Mutational analysis of a minibinder against a Txe/YoeB family toxin

The target is a Txe/YoeB family addiction module toxin from Actinomycetota, and the sequence used may be one domain of it. The site is a pair of helices with a neighbouring strand, and the binder is a helical protein of 76 residues.

Target sequence: MSVSKKRYLFIFSLKAQDDYQHFEKHNPKSLIRIAKLLEAIAENPYEGIGKPKQLGHHFSGAWSRRIDTRHRIVYAVENGQVFIISLRGHYTDK

Starting binder sequence: QNKSFEEIFNFLVQLFMSDFLENLRKSGDKKKREKLVKVISKLIDIQKKYRSKKMTDENIKKLEKEVEEVIKKILQ

Folding the sequences together gives this model.
Amino acid sequence: MSVSKKRYLFIFSLKAQDDYQHFEKHNPKSLIRIAKLLEAIAENPYEGIGKPKQLGHHFSGAWSRRIDTRHRIVYAVENGQVFIISLRGHYTDK
Amino acid sequence: QNKSFEEIFNFLVQLFMSDFLENLRKSGDKKKREKLVKVISKLIDIQKKYRSKKMTDENIKKLEKEVEEVIKKILQ
Repeated sequence: MSVSKKRYLFIFSLKAQDDYQHFEKHNPKSLIRIAKLLEAIAENPYEGIGKPKQLGHHFSGAWSRRIDTRHRIVYAVENGQVFIISLRGHYTDK
Repeated sequence: QNKSFEEIFNFLVQLFMSDFLENLRKSGDKKKREKLVKVISKLIDIQKKYRSKKMTDENIKKLEKEVEEVIKKILQ
């Protein structure tokens, strides 16, 4: 099995960078869960822990996985790279 | 031009991280996750420091050194 592609590299959006630092400051245990989810995404971006779901509305081609009851990791997959869009799920109420 | 920072940064991360991440994936669960958390935290700090800078030859050399040093620390 030749896996020379970049599927282990996570590119964080500006929002995702801020979200990560928010967890680091206020709820660092969540970063362990986030790391577990990132490992699972790198292994298979479409299946695994965290109830992966494809998003259909404004995020065509993006996916989510549940961090906890309030937050999810939103990411897009393209050419073996994973683009982390957000880690805090406060953006979509209506 | 300034549009190239993300391309340069991602290339440097690939250069110094690819074998490390593959080997870390194969190793133990808890240490792997803690190291991954620390790597991401440090790389975000570097990204924020350099994202508004022009990618001159001098800034690229500084960026390369900072990325390398962060990754080396975590490998140890």

In the starting model, binder helix 2 lies against target F12 and the helical residues from L14 to E39, while helix 1 meets target Y8, L9 and I11. All structures here are predictions, and effects on binding are computed from their interfaces rather than measured. Each mutant is built on and compared with the current lead, initially the starting design. Mutations always refer to the binder.

1. L21→Y + E22→K + E34→D is predicted to weaken binding. In the lead, binder L21 rests against target Y8 and E34 against target I32, while E22 has no stable partner. The mutant cannot be placed reliably, so the added hydroxyl, the charge reversal and the shorter acid all remain possible causes.

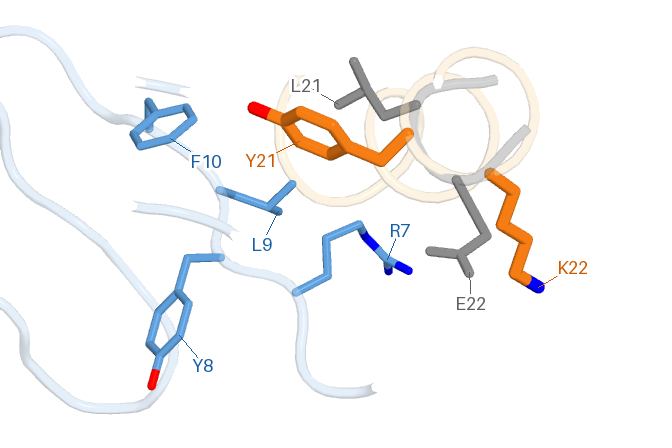
Binder L21→Y and E22→K near target R7, Y8, L9 and F10, with old side chains in gray, new ones in orange and target residues in blue. Here and below, any dashes link polar atoms that lie close in one sampled model; the description keeps to bonds found in a majority of the models.

2. L36→D + S41→I is predicted to weaken binding greatly. Binder L36 normally lies against target A35, and S41 hydrogen-bonds to target E24. The new binding mode is uncertain, but the pair puts a charge at a nonpolar contact and removes a hydrogen-bonding hydroxyl, either of which could be costly.

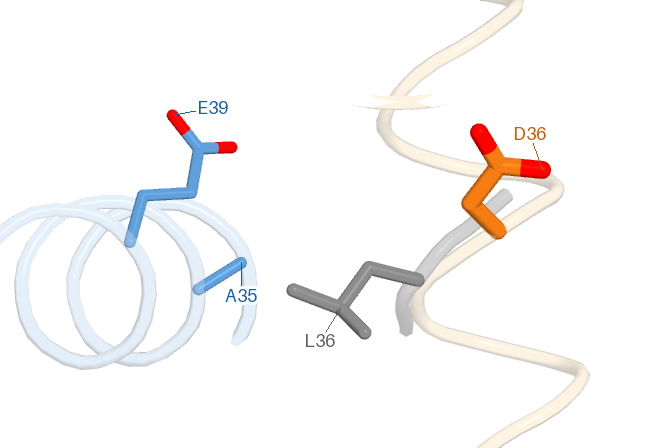
Binder L36→D beside target A35 and E39, overlaid on the earlier design's pose.

3. With E22→S + I40→L, predicted binding falls sharply. Binder E22 has no lasting target contact in the lead, whereas I40 sits against target F12 and Y20. Leucine is equally large but branches differently, so this aromatic patch may be sensitive to shape. That is tentative, since the mutant's placement is unresolved and neither mutation is tested alone.

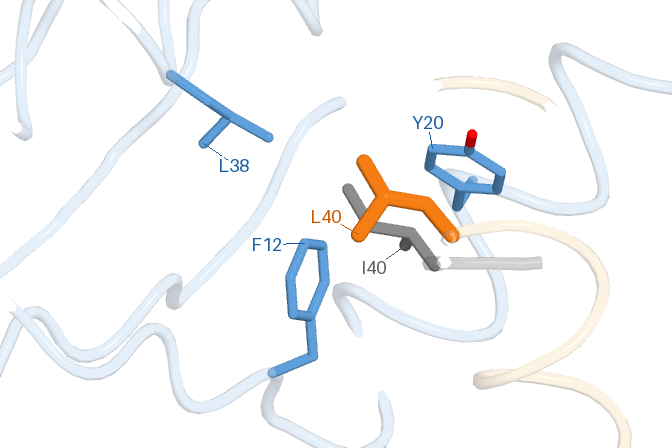
Binder I40→L with target F12, Y20 and L38.

4. A large weakening is predicted for K32→R + S41→F + K48→R, and no dependable complex emerges. In the lead, binder K32 has no regular partner, S41 bonds to target E24, and K48 forms a salt bridge with target D18 and a hydrogen bond with Q21. The arginines preserve charge but alter geometry, while phenylalanine replaces a small hydrogen-bond donor with a bulky ring.

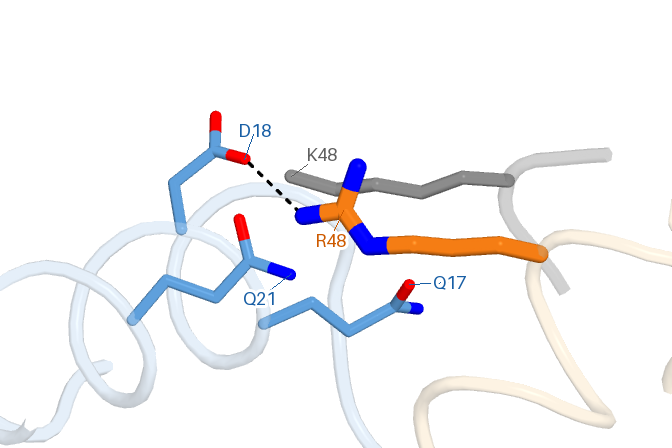
Binder K48→R with target Q17, D18 and Q21.

5. L21→F + E34→N + L36→F + I44→M is predicted to weaken binding severely. The original side chains all meet the target: L21 at Y8, E34 at I32, L36 at A35, and I44 at Q17, Y20 and Q21. The model leaves their replacements' contacts undetermined. Keeping the nonpolar positions nonpolar is apparently not enough in this combination.

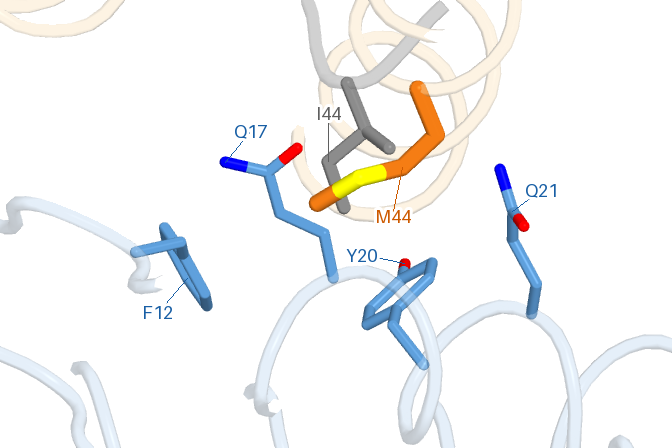
Binder I44→M with target F12, Q17, Y20 and Q21.

6. For R33→K + V37→T + Q47→E, the prediction is much weaker binding, with no trustworthy orientation. Binder R33 lies along target I32 and K36 and pairs with E39, while Q47 only grazes target F12 and Q17. Binder V37 nestles against target L31 and I32, with a backbone hydrogen bond to Y20. Threonine keeps valine's shape but brings a hydroxyl to this hydrophobic patch, a plausible contributor.

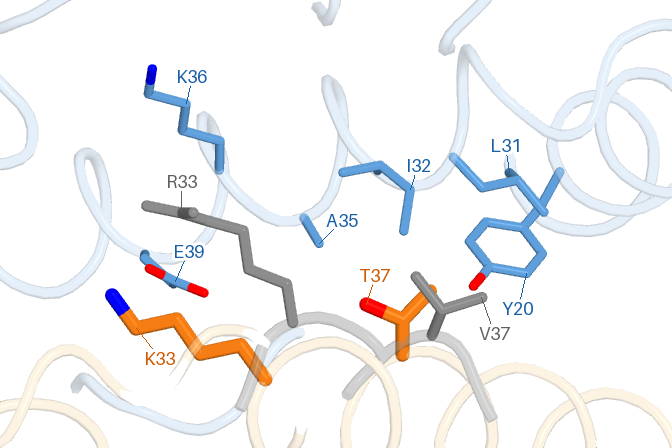
Binder R33→K and V37→T with target Y20, L31, I32, A35, K36 and E39, overlaid on the earlier design's pose.

7. Q47→N + R51→T is predicted to strengthen binding, and this mutant becomes the current lead. The shorter amide of binder N47 hydrogen-bonds to target Q17, which glutamine only brushed. T51 gives up the arginine's contact with target L14, but the binder shifts and its E6 now meets L14. The gain could come from the new bond, the repositioning or both.

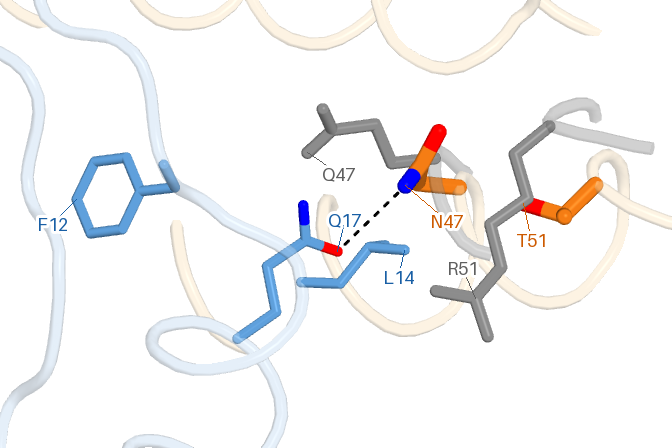
Binder Q47→N and R51→T with target F12, L14 and Q17.

8. Predicted binding weakens with E6→D + I44→V. Binder D6 still contacts target L14. V44 retains target Q17 and Q21 but no longer reaches Y20. Valine is one carbon smaller than isoleucine, and the lost packing against the tyrosine is the likelier explanation.

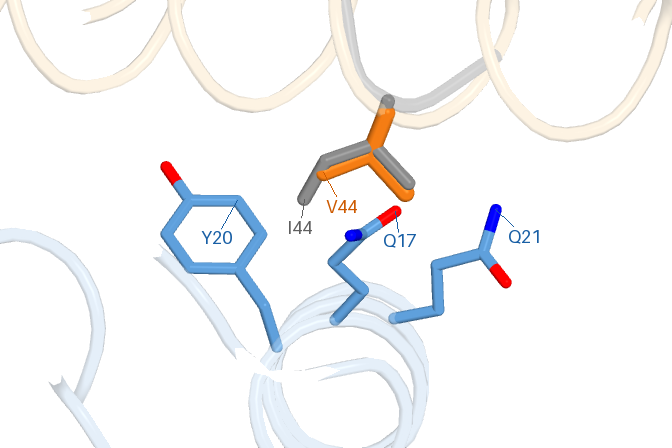
Binder I44→V with target Q17, Y20 and Q21.

9. N10→F + I44→E is predicted to weaken binding drastically. In the lead, binder N10 lies against target I11, and I44 against target Q17, Y20 and Q21. The mutant's position is ill-defined. Burying a carboxylate beside the tyrosine would probably be unfavourable, although the large ring at position 10 may also interfere.

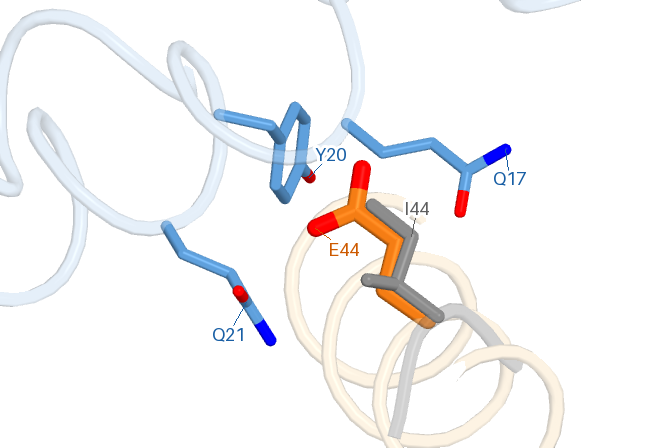
Binder I44→E with target Q17, Y20 and Q21, overlaid on the earlier design's pose.

10. R25→K + R33→K + V37→I is predicted to weaken binding. Binder K25 only skims target E43, which R25 lay against. K33 keeps target K36 and gains A35 but loses the salt bridge to E39. I37 preserves valine's contacts and also reaches target A35. The added packing does not yield a net gain, perhaps because of the diminished contacts with the glutamates or crowding at position 37.

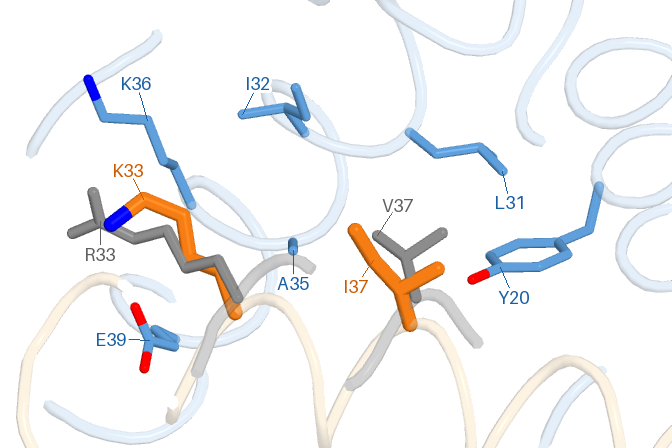
Binder V37→I and R33→K with target Y20, L31, I32, A35, K36 and E39.

11. Binding is predicted to be far weaker with R33→M + V37→A + I40→T + S41→T, and the mutant has no well-supported placement. Methionine cannot keep binder R33's salt bridge to target E39, though threonine could in principle keep S41's bond to target E24. Alanine and threonine offer less hydrophobic surface than V37 and I40 present to target L31, I32 and Y20, which may undermine the centre of the interface.

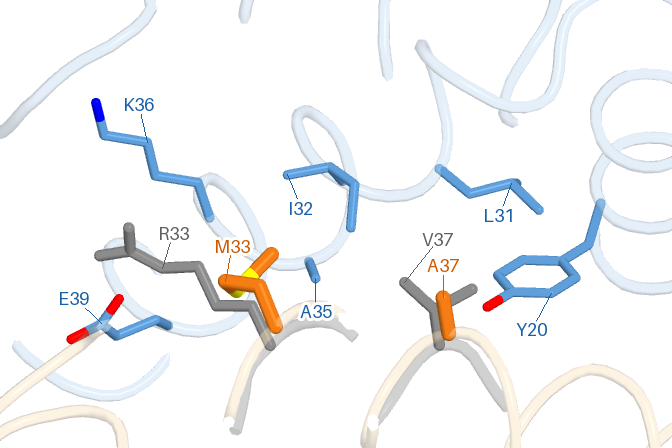
Binder R33→M and V37→A with target Y20, L31, I32, A35, K36 and E39, overlaid on the earlier design's pose.

12. R33→L + V39→L + T51→R + E69→D is predicted to strengthen binding and becomes the current lead. Binder L33 forgoes the salt bridge to target E39 but packs across I32, A35 and K36, where arginine packed only against K36. The restored R51 again meets target L14. Binder positions 39 and 69 have no consistent target contact before or after. The added packing probably explains the gain, and the salt bridge from position 33 appears dispensable.

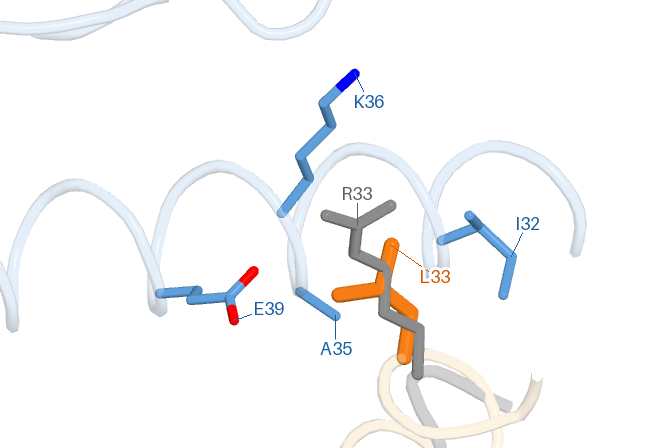
Binder R33→L with target I32, A35, K36 and E39.

13. E34→Q + V37→M yields weaker predicted binding. Binder Q34 loses a marginal contact with target I32. M37 keeps the backbone bond to target Y20 and the packing against L31 and I32, and extends to A35, but binder L33 loses its contact with I32. As in mutant 10, a larger residue at position 37 reaches A35 without overall benefit, here possibly at its neighbour's expense.

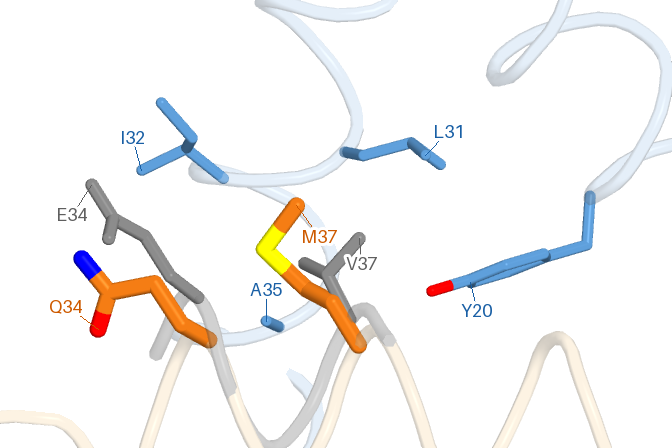
Binder V37→M and E34→Q with target Y20, L31, I32 and A35.

14. L33→E + V37→I + I44→L + N47→F is predicted to weaken binding substantially, and the resulting arrangement is uncertain. Glutamate puts a charge where binder L33 covers target I32, A35 and K36, close to the acidic E39. Phenylalanine cannot reproduce N47's hydrogen bond to target Q17, and both other mutations reshape side chains near target Y20. Their separate effects are unknown.

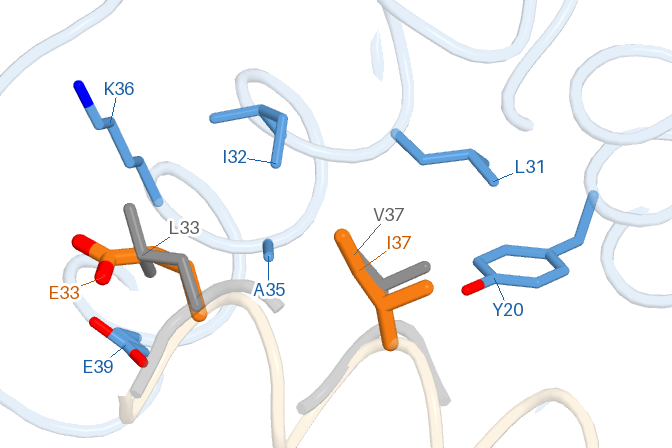
Binder V37→I and L33→E with target Y20, L31, I32, A35, K36 and E39.

15. A steep drop in predicted binding follows V13→I + I44→K + R51→L. In the lead, binder V13 scarcely reaches target F10, R51 lies against target L14, and I44 covers target Q17, Y20 and Q21. No credible complex is obtained. Together with mutant 9, this suggests that neither charge suits position 44, although both mutants carry other changes.

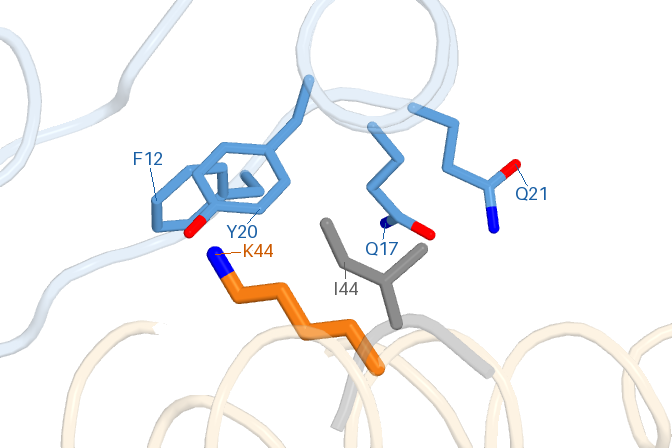
Binder I44→K with target F12, Q17, Y20 and Q21, overlaid on the earlier design's pose.

16. N10→D + L15→K is predicted to leave binding essentially unchanged, and the lead is retained. Binder D10, similar in shape to asparagine, still rests on target I11, and position 15 has no steady partner in either form. The hydrogen bond from binder N47 to target Q17 disappears, suggesting that it is not essential in this background.

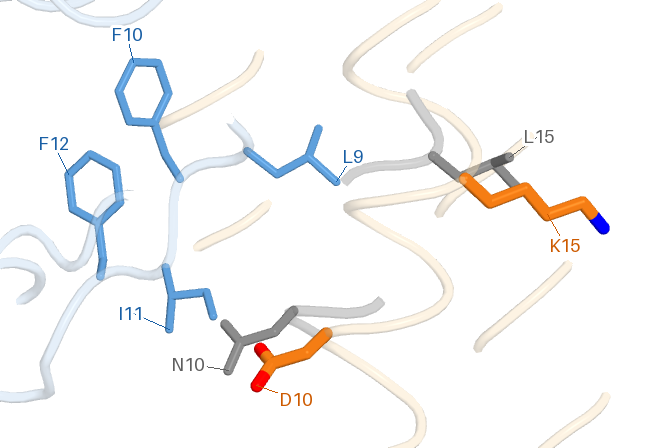
Binder N10→D and L15→K with target L9, F10, I11 and F12.

17. K3→L + S27→L + D45→K is predicted to strengthen binding, making this mutant the current lead. The binder's loop positions 3 and 27 have no persistent target contact, and K45 only grazes target Q21, to which D45 hydrogen-bonded. Elsewhere, binder K32 now meets target E39, and R51 replaces N47 as the hydrogen-bond partner of target Q17. The mutated residues' own contacts do not explain the gain, which may be indirect.

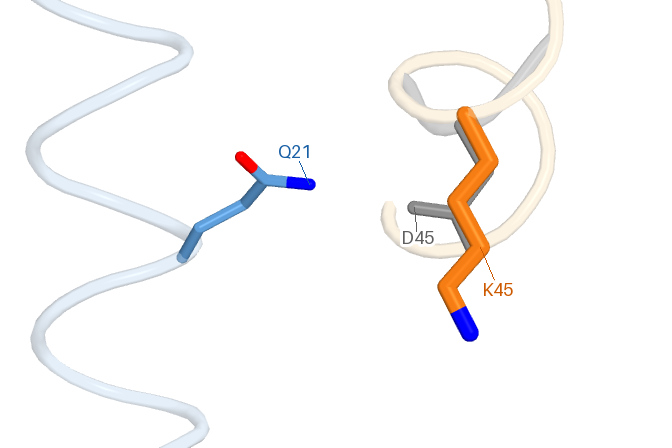
Binder D45→K with target Q21.

18. I40→W + I44→V + K48→D is predicted to weaken binding heavily, with no reliable model of the complex. Tryptophan may be too large for binder I40's place against target F12 and Y20, and valine at position 44 failed to reach Y20 in mutant 8. Aspartate replaces binder K48, the partner of target D18 and Q21, and would turn a salt bridge into a likely repulsion.

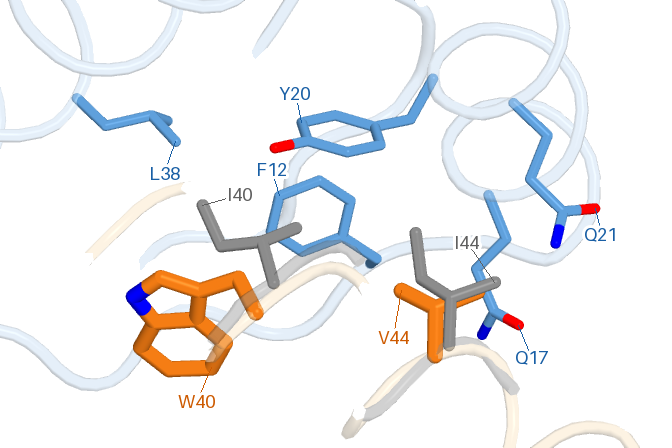
Binder I40→W and I44→V with target F12, Q17, Y20, Q21 and L38, overlaid on the earlier design's pose.

The best design overall is mutant 17, which has a confidently modelled interface and is predicted to bind much more strongly than the start. It carries K3→L + S27→L + R33→L + V39→L + D45→K + Q47→N + E69→D, with position 51 returned to arginine.

Final binder sequence: QNLSFEEIFNFLVQLFMSDFLENLRKLGDKKKLEKLVKLISKLIKINKKYRSKKMTDENIKKLEKEVEDVIKKILQ

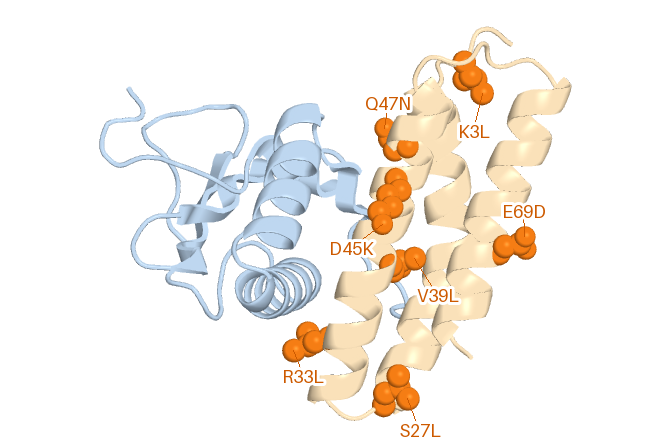
The final complex, with the target in pale blue, the binder in pale orange and side chains that differ from the start as orange spheres.

Because every mutant combines mutations, preferences at single positions are inferences. The predictions favor a closely fitted aliphatic stripe along binder helix 2: L33 against target I32, A35 and K36; L36 against A35; V37 against L31 and I32, with its backbone bonded to Y20; I40 against F12 and Y20; and I44 against Q17, Y20 and Q21.

Around this stripe, they favor complementary polar groups: a small hydroxyl at binder position 41 for target E24, lysines at 48 for D18 and Q21 and at 32 for E39, and arginine at 51 for L14 and Q17. On helix 1, binder N10 and Q14 cover target I11 and L9, with aspartate apparently tolerated at 10. Binder E22 pairs with target R7, although R25 brings a like charge close to it.

The changes to avoid, on these predictions, are charged or polar residues in the stripe, bulky hydrophobic residues at 41 and an acid at 48. Resizing or reshaping V37, I40 or I44 is also disfavoured, since every mutant that does so, even conservatively, is predicted to bind more weakly.